# Mutating a nanobody against a DUF4926 protein

The target is a DUF4926 domain-containing protein from Mycobacteriales.

Target sequence: MSEQEAMFREYEVVVLARDLPAEGLTAGCIGTIVYVYGDDHTYEVEFIDADGTTIAVATVAADDIRPAIRGREPGR

Starting nanobody, numbered sequentially along the chain: QVQLVESGGGLVQAGGSLRLSCAASGSTSSAFRMGWYRQAPGKQRELVAAILRSGRTNYADSVKGRFTISRDNAKNTVYLQMNSLKPGDTAVYYCNLLLALTGGYAEYWGQGTQVTVSS

Predicted starting complex, target first:
């Protein structure tokens, strides 16, 4: 209850808050949560590049990610 | 600019089937997720099914085993095959598309298509 902003749902879009060099991932990379582990603090995320191509699927902690910023539509 | 056009909704008897289609047009090359949401009167919009560009799929528990999401990459079209329909599936179904941007994403919605399941 008291940590609700740290809980993410499956298929929520997130952004990596810090580099994960072992995974080849840099802060700012967006991804989609594909699995929520039973502790609600560990997630499997499919990370993509700016072209929408999968870079990696990585297991991350809640502290490694934040909600992604919904940007303006292309062309604006 | 992205436009989403749903089709395939309608009236169907319980136990029947419908296939929804959602065609995406415009600048869709960085699309990474498409999916279907639904909203019944007086209810919140809920995720029904989603498919990632990688092919991974996700379903609401209430539709698992009955609904199948699929994608035709060549046509930028997503489909929802709805089998064994129940009156509780009655809702407006909305197509949704997420487009990758540097550091974020853009979200697009269709206008919705009505599905009505009679008992």
């Amino acid at each position: 209850m008291s940590e609700q902003e740290a809980m993410f749902r499956e298929y929520e879009v997130v952004v990596l808050a810090r580099d994960l060099p072992a995974e080849g991932l840099t802060a700012g990379c967006i991804g989609t949560i594909v699995y929520v582990y039973g502790d609600d603090h560990t997630y499997e995320v499919e990370f993509i590049d700016a072209d929408g191509t999968t870079i990696a699927v990585a297991t991350v902690a809640a502290d490694d990610i934040r909600p992604a910023i919904r940007g303006r539509e292309p062309g604006r | 600019q992205v436009q989403l056009v749903e089709s395939g909704g309608g009236l169907v008897q319980a136990g029947g089937s419908l296939r929804l289609s959602c065609a995406a047009s415009g600048s869709t090359s960085s699309a990474f997720r498409m999916g279907w949401y639904r909203q019944a009167p007086g209810k919140q919009r809920e995720l029904v099914a989603a498919i990632l560009r990688s092919g991974r799929t996700n379903y609401a528990d209430s539709v698992k085993g009955r609904f199948t999401i699929s994608r035709d990459n060549a046509k930028n079209t997503v489909y929802l095959q709805m089998n064994s329909l129940k009156p509780g599936d009655t809702a407006v179904y909305y197509c949704n598309l997420l487009l990758a941007l540097t550091g974020g994403y853009a979200e697009y919605w269709g206008q919705g298509t009505q599905v009505t399941v009679s008992s």

All structures and changes in binding described here are a computational model's predictions, not measurements.

## Around the target's I48 and Y11

The first mutant is R53K/A100V. In the binder's CDR2, R53 hydrogen-bonds to the backbone of target D51 and rests against G52, while A100 in CDR3 only grazes the target's I48, D49, A50 and G52.

The modelled interface improves, making this mutant the incumbent, the best design so far. K53 keeps the arginine's contacts, and V100 settles against target I48 and A50. Valine plausibly fills this nonpolar spot better, though the two mutations share the credit.

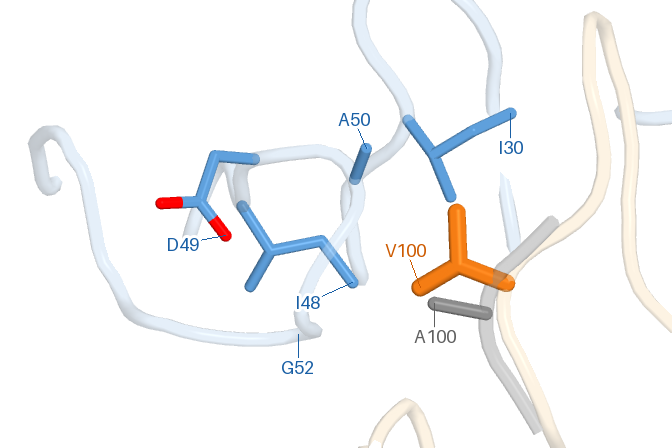
A100V beside target I30, I48 and A50, with the old side chain gray, the new one orange and target residues blue. These views use one predicted model apiece and draw its polar contacts as dashes; the text goes by what most predictions agree on, which may be fewer bonds.

K53S/V100W revisits both positions, shortening the lysine that reaches the target's D51 backbone and enlarging the valine beside I48 and A50.

This time the modelled interface deteriorates, so K53 and V100 stay. W100 adds contact with target I30, and binder F32 meets target G52, but S53 bonds to the backbone of G52 instead of D51. Serine may be too short, or tryptophan too bulky.

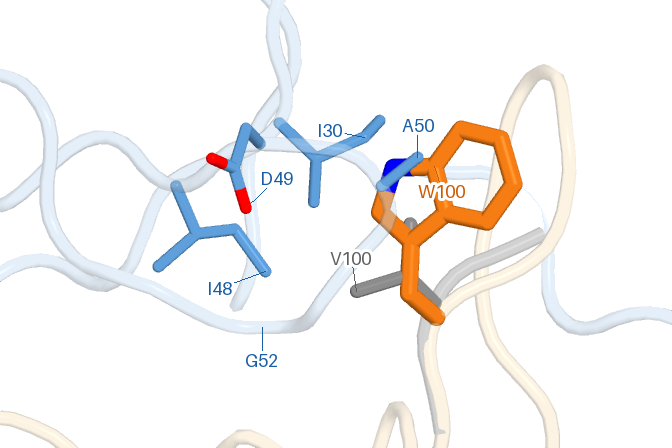
V100W with target I30, I48, D49, A50 and G52.

N58G removes a CDR2 side chain that lies against target Y11.

The result is an improved modelled interface, and G58 joins the incumbent. Glycine hardly reaches Y11, so the contacts do not explain the gain. It may give the tyrosine room or let the binder's backbone relax.

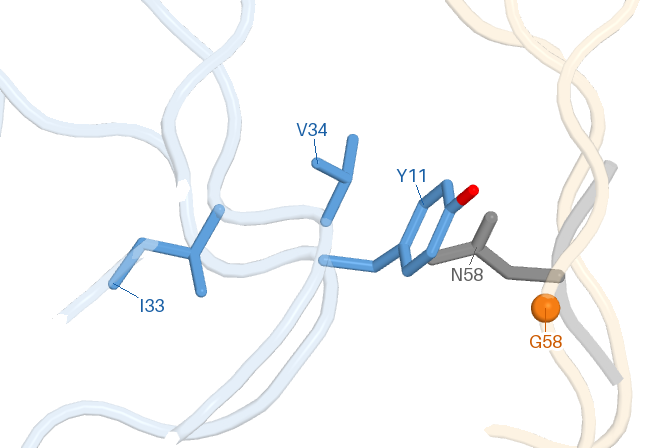
N58G near target Y11, I33 and V34.

V100Y puts an aromatic ring where the binder's valine meets target I48 and A50.

The modelled interface is essentially unchanged, and the incumbent keeps valine. Y100 lies against the target's I30, D49 and A50 but gives up I48, apparently an even trade.

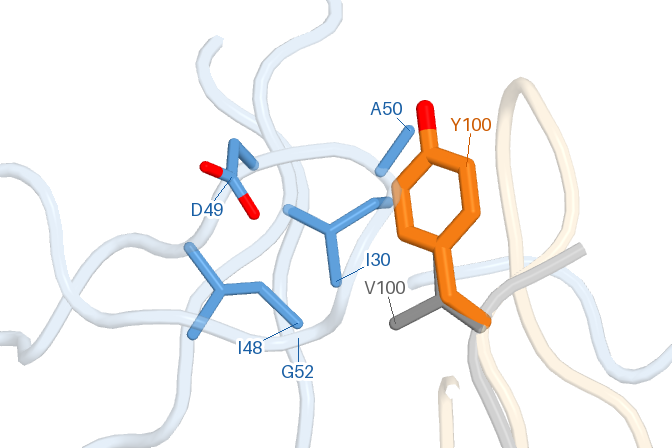
V100Y among target I30, I48, D49 and A50.

## The target's G71 loop and the CDR2 contacts

L101F replaces a CDR3 leucine that only brushes target I30, G71 and R72.

Little changes in the modelled interface, so the incumbent stands. F101 makes firmer contact with target G71, but a glycine near the end of the chain probably offers a ring little to grip.

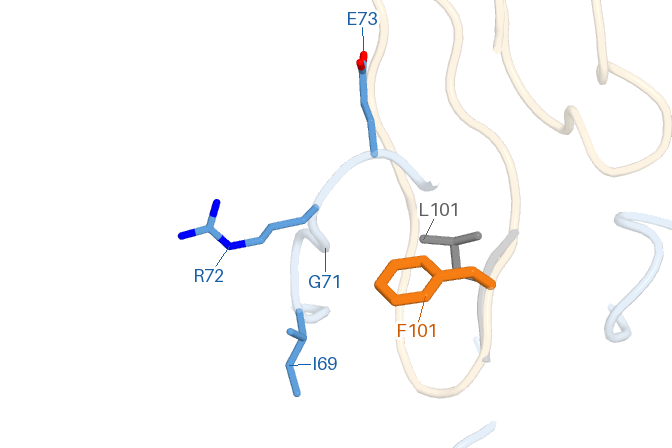
L101F alongside target I69, G71, R72 and E73.

In R56N/A106Q, the outgoing arginine lies against target V34 and forms a salt bridge with E46. The alanine, in CDR3, has no consistent partner.

The modelled interface holds level, and neither mutation is kept. The salt bridge disappears, but binder N56 and the G58 backbone hydrogen-bond to target Y11. Q106 reaches the target's G71 and P74 and bonds to the R72 backbone. These additions may offset the lost charge pair.

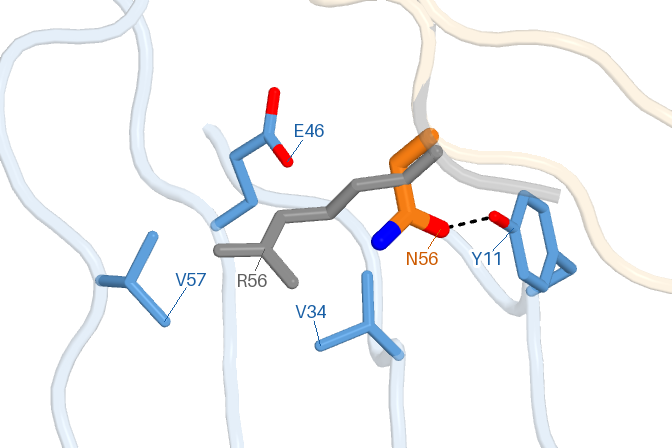
R56N with target Y11, V34, E46 and V57.

L52Y/K53Q changes neighbours in CDR2. L52 nestles among the target's Y11, T32 and E46, and K53 contacts its D51 backbone and G52.

The modelled interface deteriorates, and the pair is dropped. Of those target residues, Y52 keeps only T32 and Q53 only G52. Binder A50 and T57 also lose their hold on Y11, despite new target contacts from binder F32 and L47. Tyrosine may fit the leucine's space poorly, though the missing D51 bond could matter too.

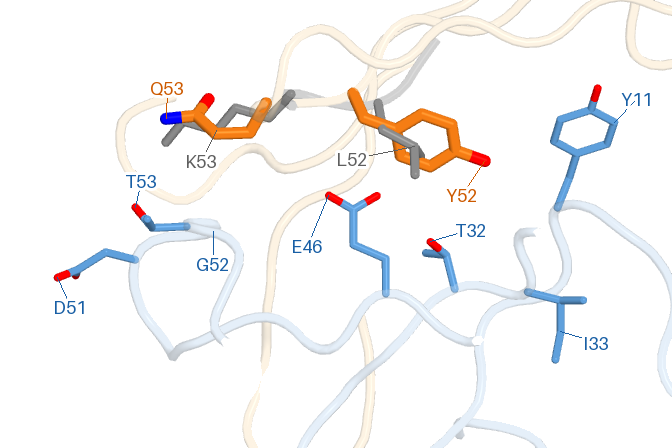
L52Y/K53Q with target Y11, T32, E46, D51 and G52.

L98N/L101G removes two CDR3 leucines, the first in slight contact with target V13 and the second skimming I30, G71 and R72.

Here the modelled interface improves, and both mutations enter the incumbent. N98 still only grazes V13, and G101 has no lasting contact. The changes lie elsewhere: binder F32 gains target I30 and G52, and binder R33 gains V13, while K53 lets go of target G52 and V100 of I48. Shedding poorly buried leucines may let CDR1 sit closer, but neither mutation is tested alone.

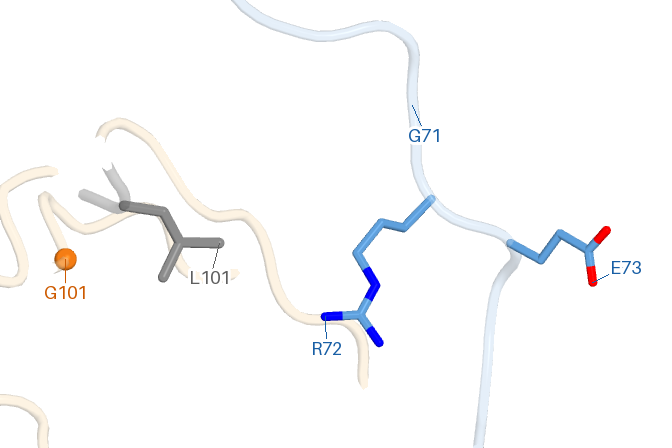
L101G next to target G71, R72 and E73.

K53A trims the binder lysine whose remaining contact is the hydrogen bond to the target's D51 backbone.

With this single change the modelled interface deteriorates, so lysine stays. A53 loses the bond and just skims target G52. The position seems to need a long donor, and positive charge may also suit this acidic loop.

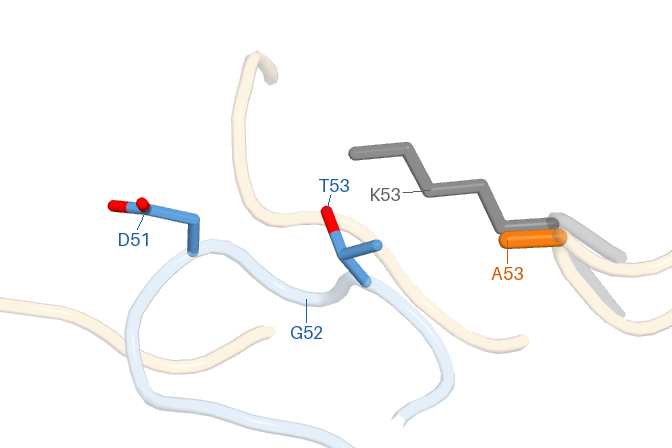
K53A beside target D51, G52 and T53.

E107D/Y108R alters the end of CDR3, where E107 lightly touches target G71 and Y108 has no regular partner.

A poorer modelled interface leaves the incumbent in place. D107 forms a salt bridge with target R70, while R108 finds nothing to hold. The contacts do not account for the decline, but an added charge pair evidently does not guarantee a gain.

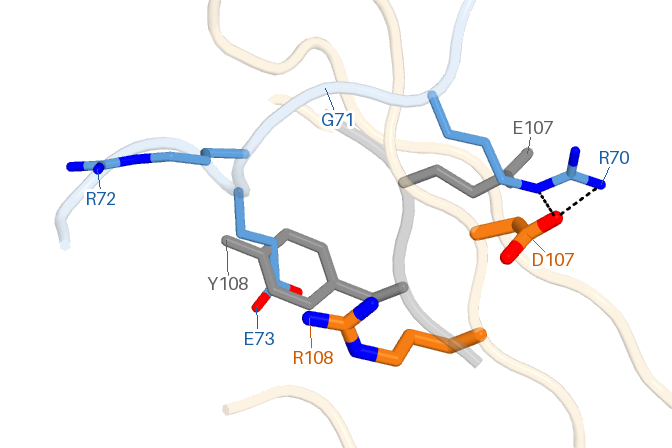
E107D/Y108R near target R70, G71, R72 and E73.

## CDR1 and the neighbouring loops

S30Y/R56F introduces two rings. Binder S30 sits against target D51, and R56 spans the target's V34 and E46.

The modelled interface deteriorates, and both mutations are discarded. Y30 makes only glancing contact with D51 and G52. F56 touches target Y11, V34, E46 and V57 but cannot form a salt bridge. Binder V100 regains target I48, while binder F32, R33 and L52 lose G52, V13 and E46 respectively. The rings may be nudging their neighbours out of place.

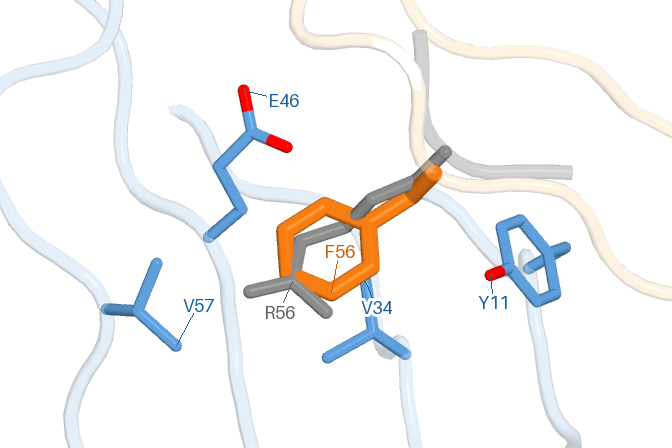
R56F amid target Y11, V34, E46 and V57.

R33T shortens a CDR1 arginine that hydrogen-bonds to the backbone of target Y11 and leans on V13.

Again the modelled interface deteriorates, so R33 remains. Threonine loses both interactions and only brushes target T32, and binder F32 slips off target I30. Arginine probably works through its combination of reach and a hydrogen-bonding tip.

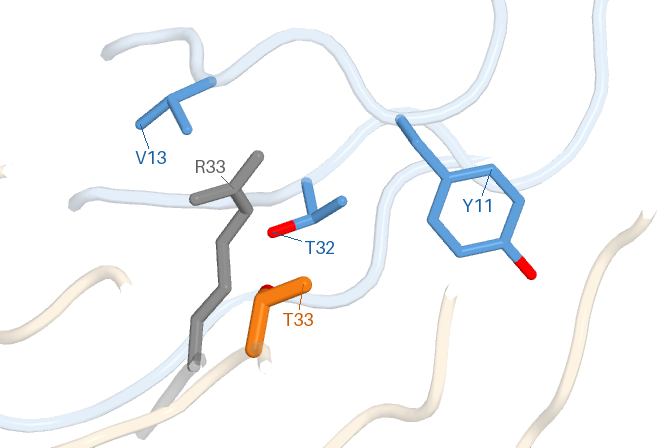
R33T with target Y11, V13 and T32.

N98T/V100Y changes the binder asparagine at the fringe of target V13 and the valine that now rests on target I30 and A50.

The modelled interface comes out worse, and the incumbent is retained. T98 remains marginal, Y100 adds target I48 and D49, and binder R33 loses V13. V100Y was neutral earlier, so either threonine is the problem or tyrosine suits the altered CDR3 less well.

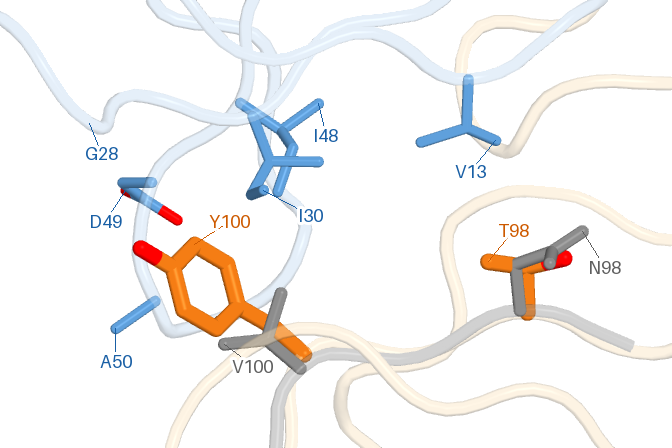
N98T/V100Y around target V13, I30, I48, D49 and A50.

K53R/G58K swaps the binder lysine bonded to the target's D51 backbone for arginine, and adds a long side chain where glycine hardly meets target Y11.

The modelled interface deteriorates sharply, and the mutant is set aside. R53 keeps the bond and touches target G52, K58 lies against Y11 and forms a salt bridge with E10, and CDR3 gains contacts too. However, binder F32 loses target I30 and G52, and R33 loses V13. Filling position 58 may unseat CDR1, which would fit the earlier benefit of glycine, although R53 could contribute.

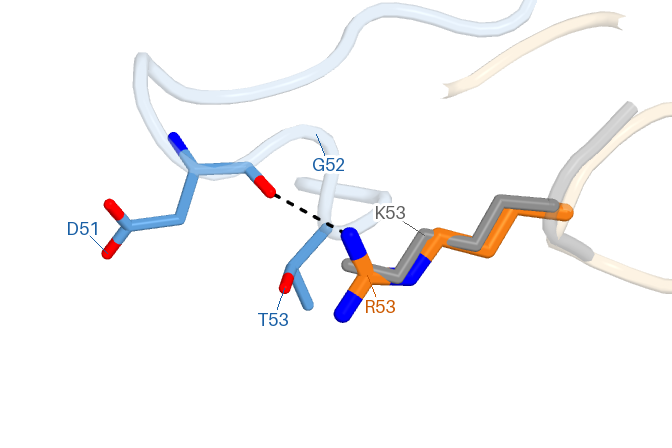
K53R next to target D51, G52 and T53.

## The patch around the target's V13 and I30

F32Q replaces the CDR1 phenylalanine that sits among target V13, I30, I48 and G52.

On its own, this mutation causes a large deterioration in the modelled interface, and F32 stays. Q32 holds only I48. Binder V100 also picks up I48, while binder L52 loses target E46. A flexible polar amide is probably a poor cover for this hydrophobic patch.

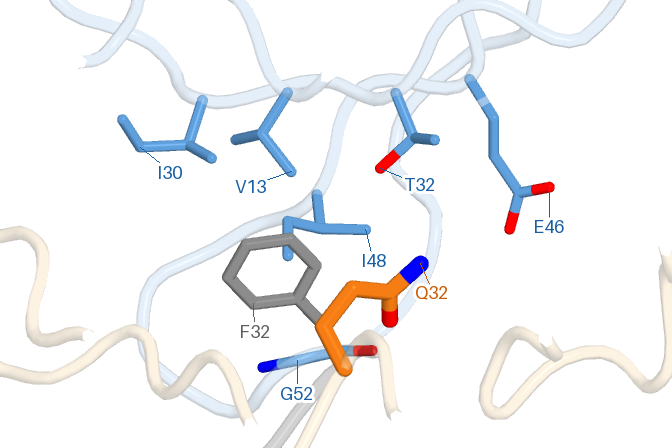
F32Q with target V13, I30, I48 and G52.

F32Y adds just a hydroxyl to the same ring, with its contacts to target V13, I30, I48 and G52.

The modelled interface deteriorates, though less than with glutamine, and the incumbent is unchanged. Y32 likewise keeps only I48. Binder S30 loses target D51, and binder E107 comes close to the like-charged target E73. The patch seems to lack either room or a partner for a polar tip.

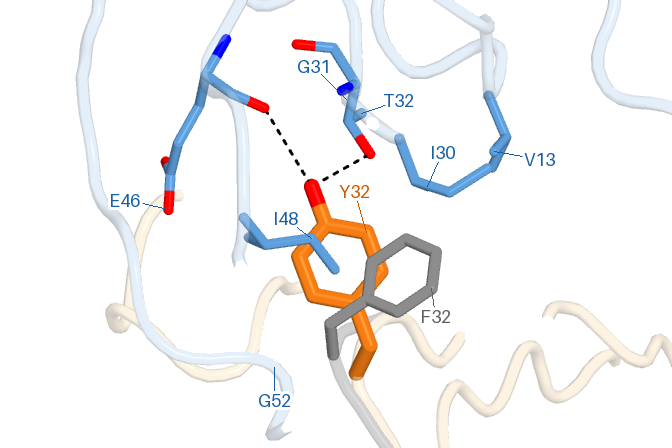
F32Y beside target V13, I30, T32, I48 and G52.

## The target's Y11 and E46

R33I/R56H replaces two binder arginines: R33, which engages the target's Y11 backbone and V13, and R56, which engages its V34 and E46.

The modelled interface deteriorates, so both arginines are kept. I33 touches Y11 without a hydrogen bond. H56 bonds to Y11 and keeps V34, but the salt bridge goes. Binder T57 loses its backbone bond to Y11, while binder Y105 gains one to target I69. As with threonine, losing arginine's reach at position 33 is a likely cost.

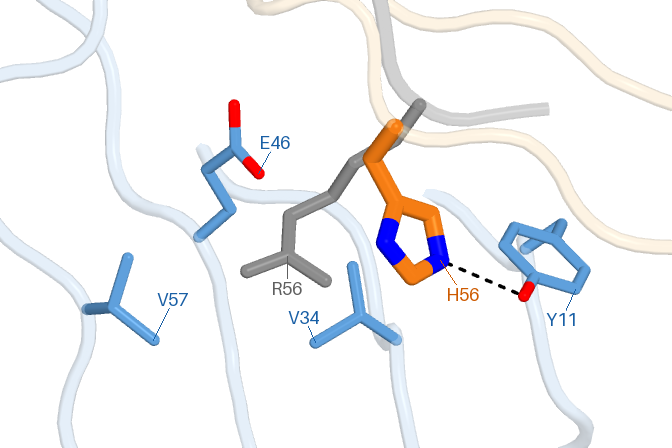
R56H with target Y11, V34, E46 and V57.

R33Y/R56F puts aromatics at the same two sites, in place of the arginines that bond to the target's Y11 backbone and pair with E46.

The modelled interface is much worse, and neither ring is carried forward. Y33 lies against target Y11 and T32, and F56 keeps only V34. Surface contact apparently cannot replace both polar interactions, although each mutation's share is unknown.

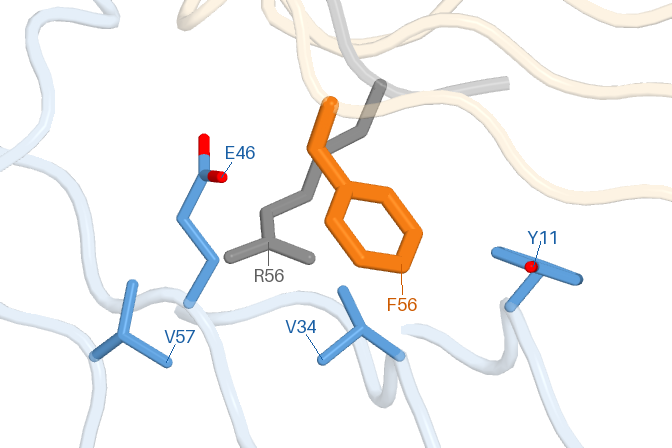
R56F near target Y11, V34, E46 and V57.

S54Y/R56M changes the binder serine that hydrogen-bonds to target E46, along with the arginine that pairs with E46 and rests on V34.

A steep deterioration of the modelled interface follows, and the incumbent stands. Y54 only skims the target's G52, T53 and T54, M56 retains just V34, and binder F32 loses G52. Leaving the E46 carboxylate without either polar partner is a plausible cause.

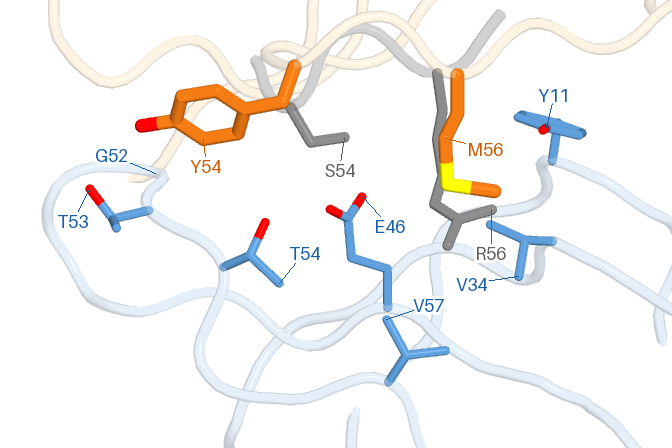
S54Y/R56M with target V34, E46, G52, T53 and T54.

## What this target wants from a binder

The best design carries R53K/N58G/L98N/A100V/L101G. Its interface is confidently predicted and far better in the model than the starting one.

Final sequence: QVQLVESGGGLVQAGGSLRLSCAASGSTSSAFRMGWYRQAPGKQRELVAAILKSGRTGYADSVKGRFTISRDNAKNTVYLQMNSLKPGDTAVYYCNLNLVGTGGYAEYWGQGTQVTVSS

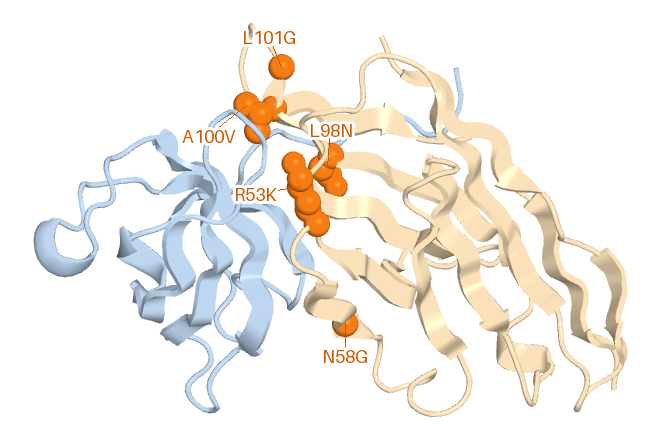
The final complex, with the target pale blue, the binder pale orange and side chains that differ from the start as orange spheres.

The predictions favor nonpolar cover for the target's V13, I30 and I48. Binder F32 is central here, and even tyrosine is a poor substitute. Beside it, V100 covers target I30 and A50, with larger rings showing no advantage. Binder Y105, never mutated, rests on target V13, I30, A68 and I69.

Around that patch, the model prefers long, positively charged donors that reach the target's backbone: R33 to Y11 and K53 to D51. Binder L52 fits among target Y11, T32 and E46, while binder A50 and the T57 backbone also hold Y11. S54 and R56 supply polar partners for target E46. The case for R56 is less direct, since it was never changed alone and R56N/A106Q broke even.

Elsewhere the predictions favor less bulk, with glycine at binder position 58 and the N98/G101 pair in CDR3. They argue against polar groups at position 32, short side chains at 33 and 53, and stripping target E46 of both partners. New salt bridges to the target's E10 or R70 brought no net benefit in the mutants that formed them, so added contacts are best judged by whether the central ones survive.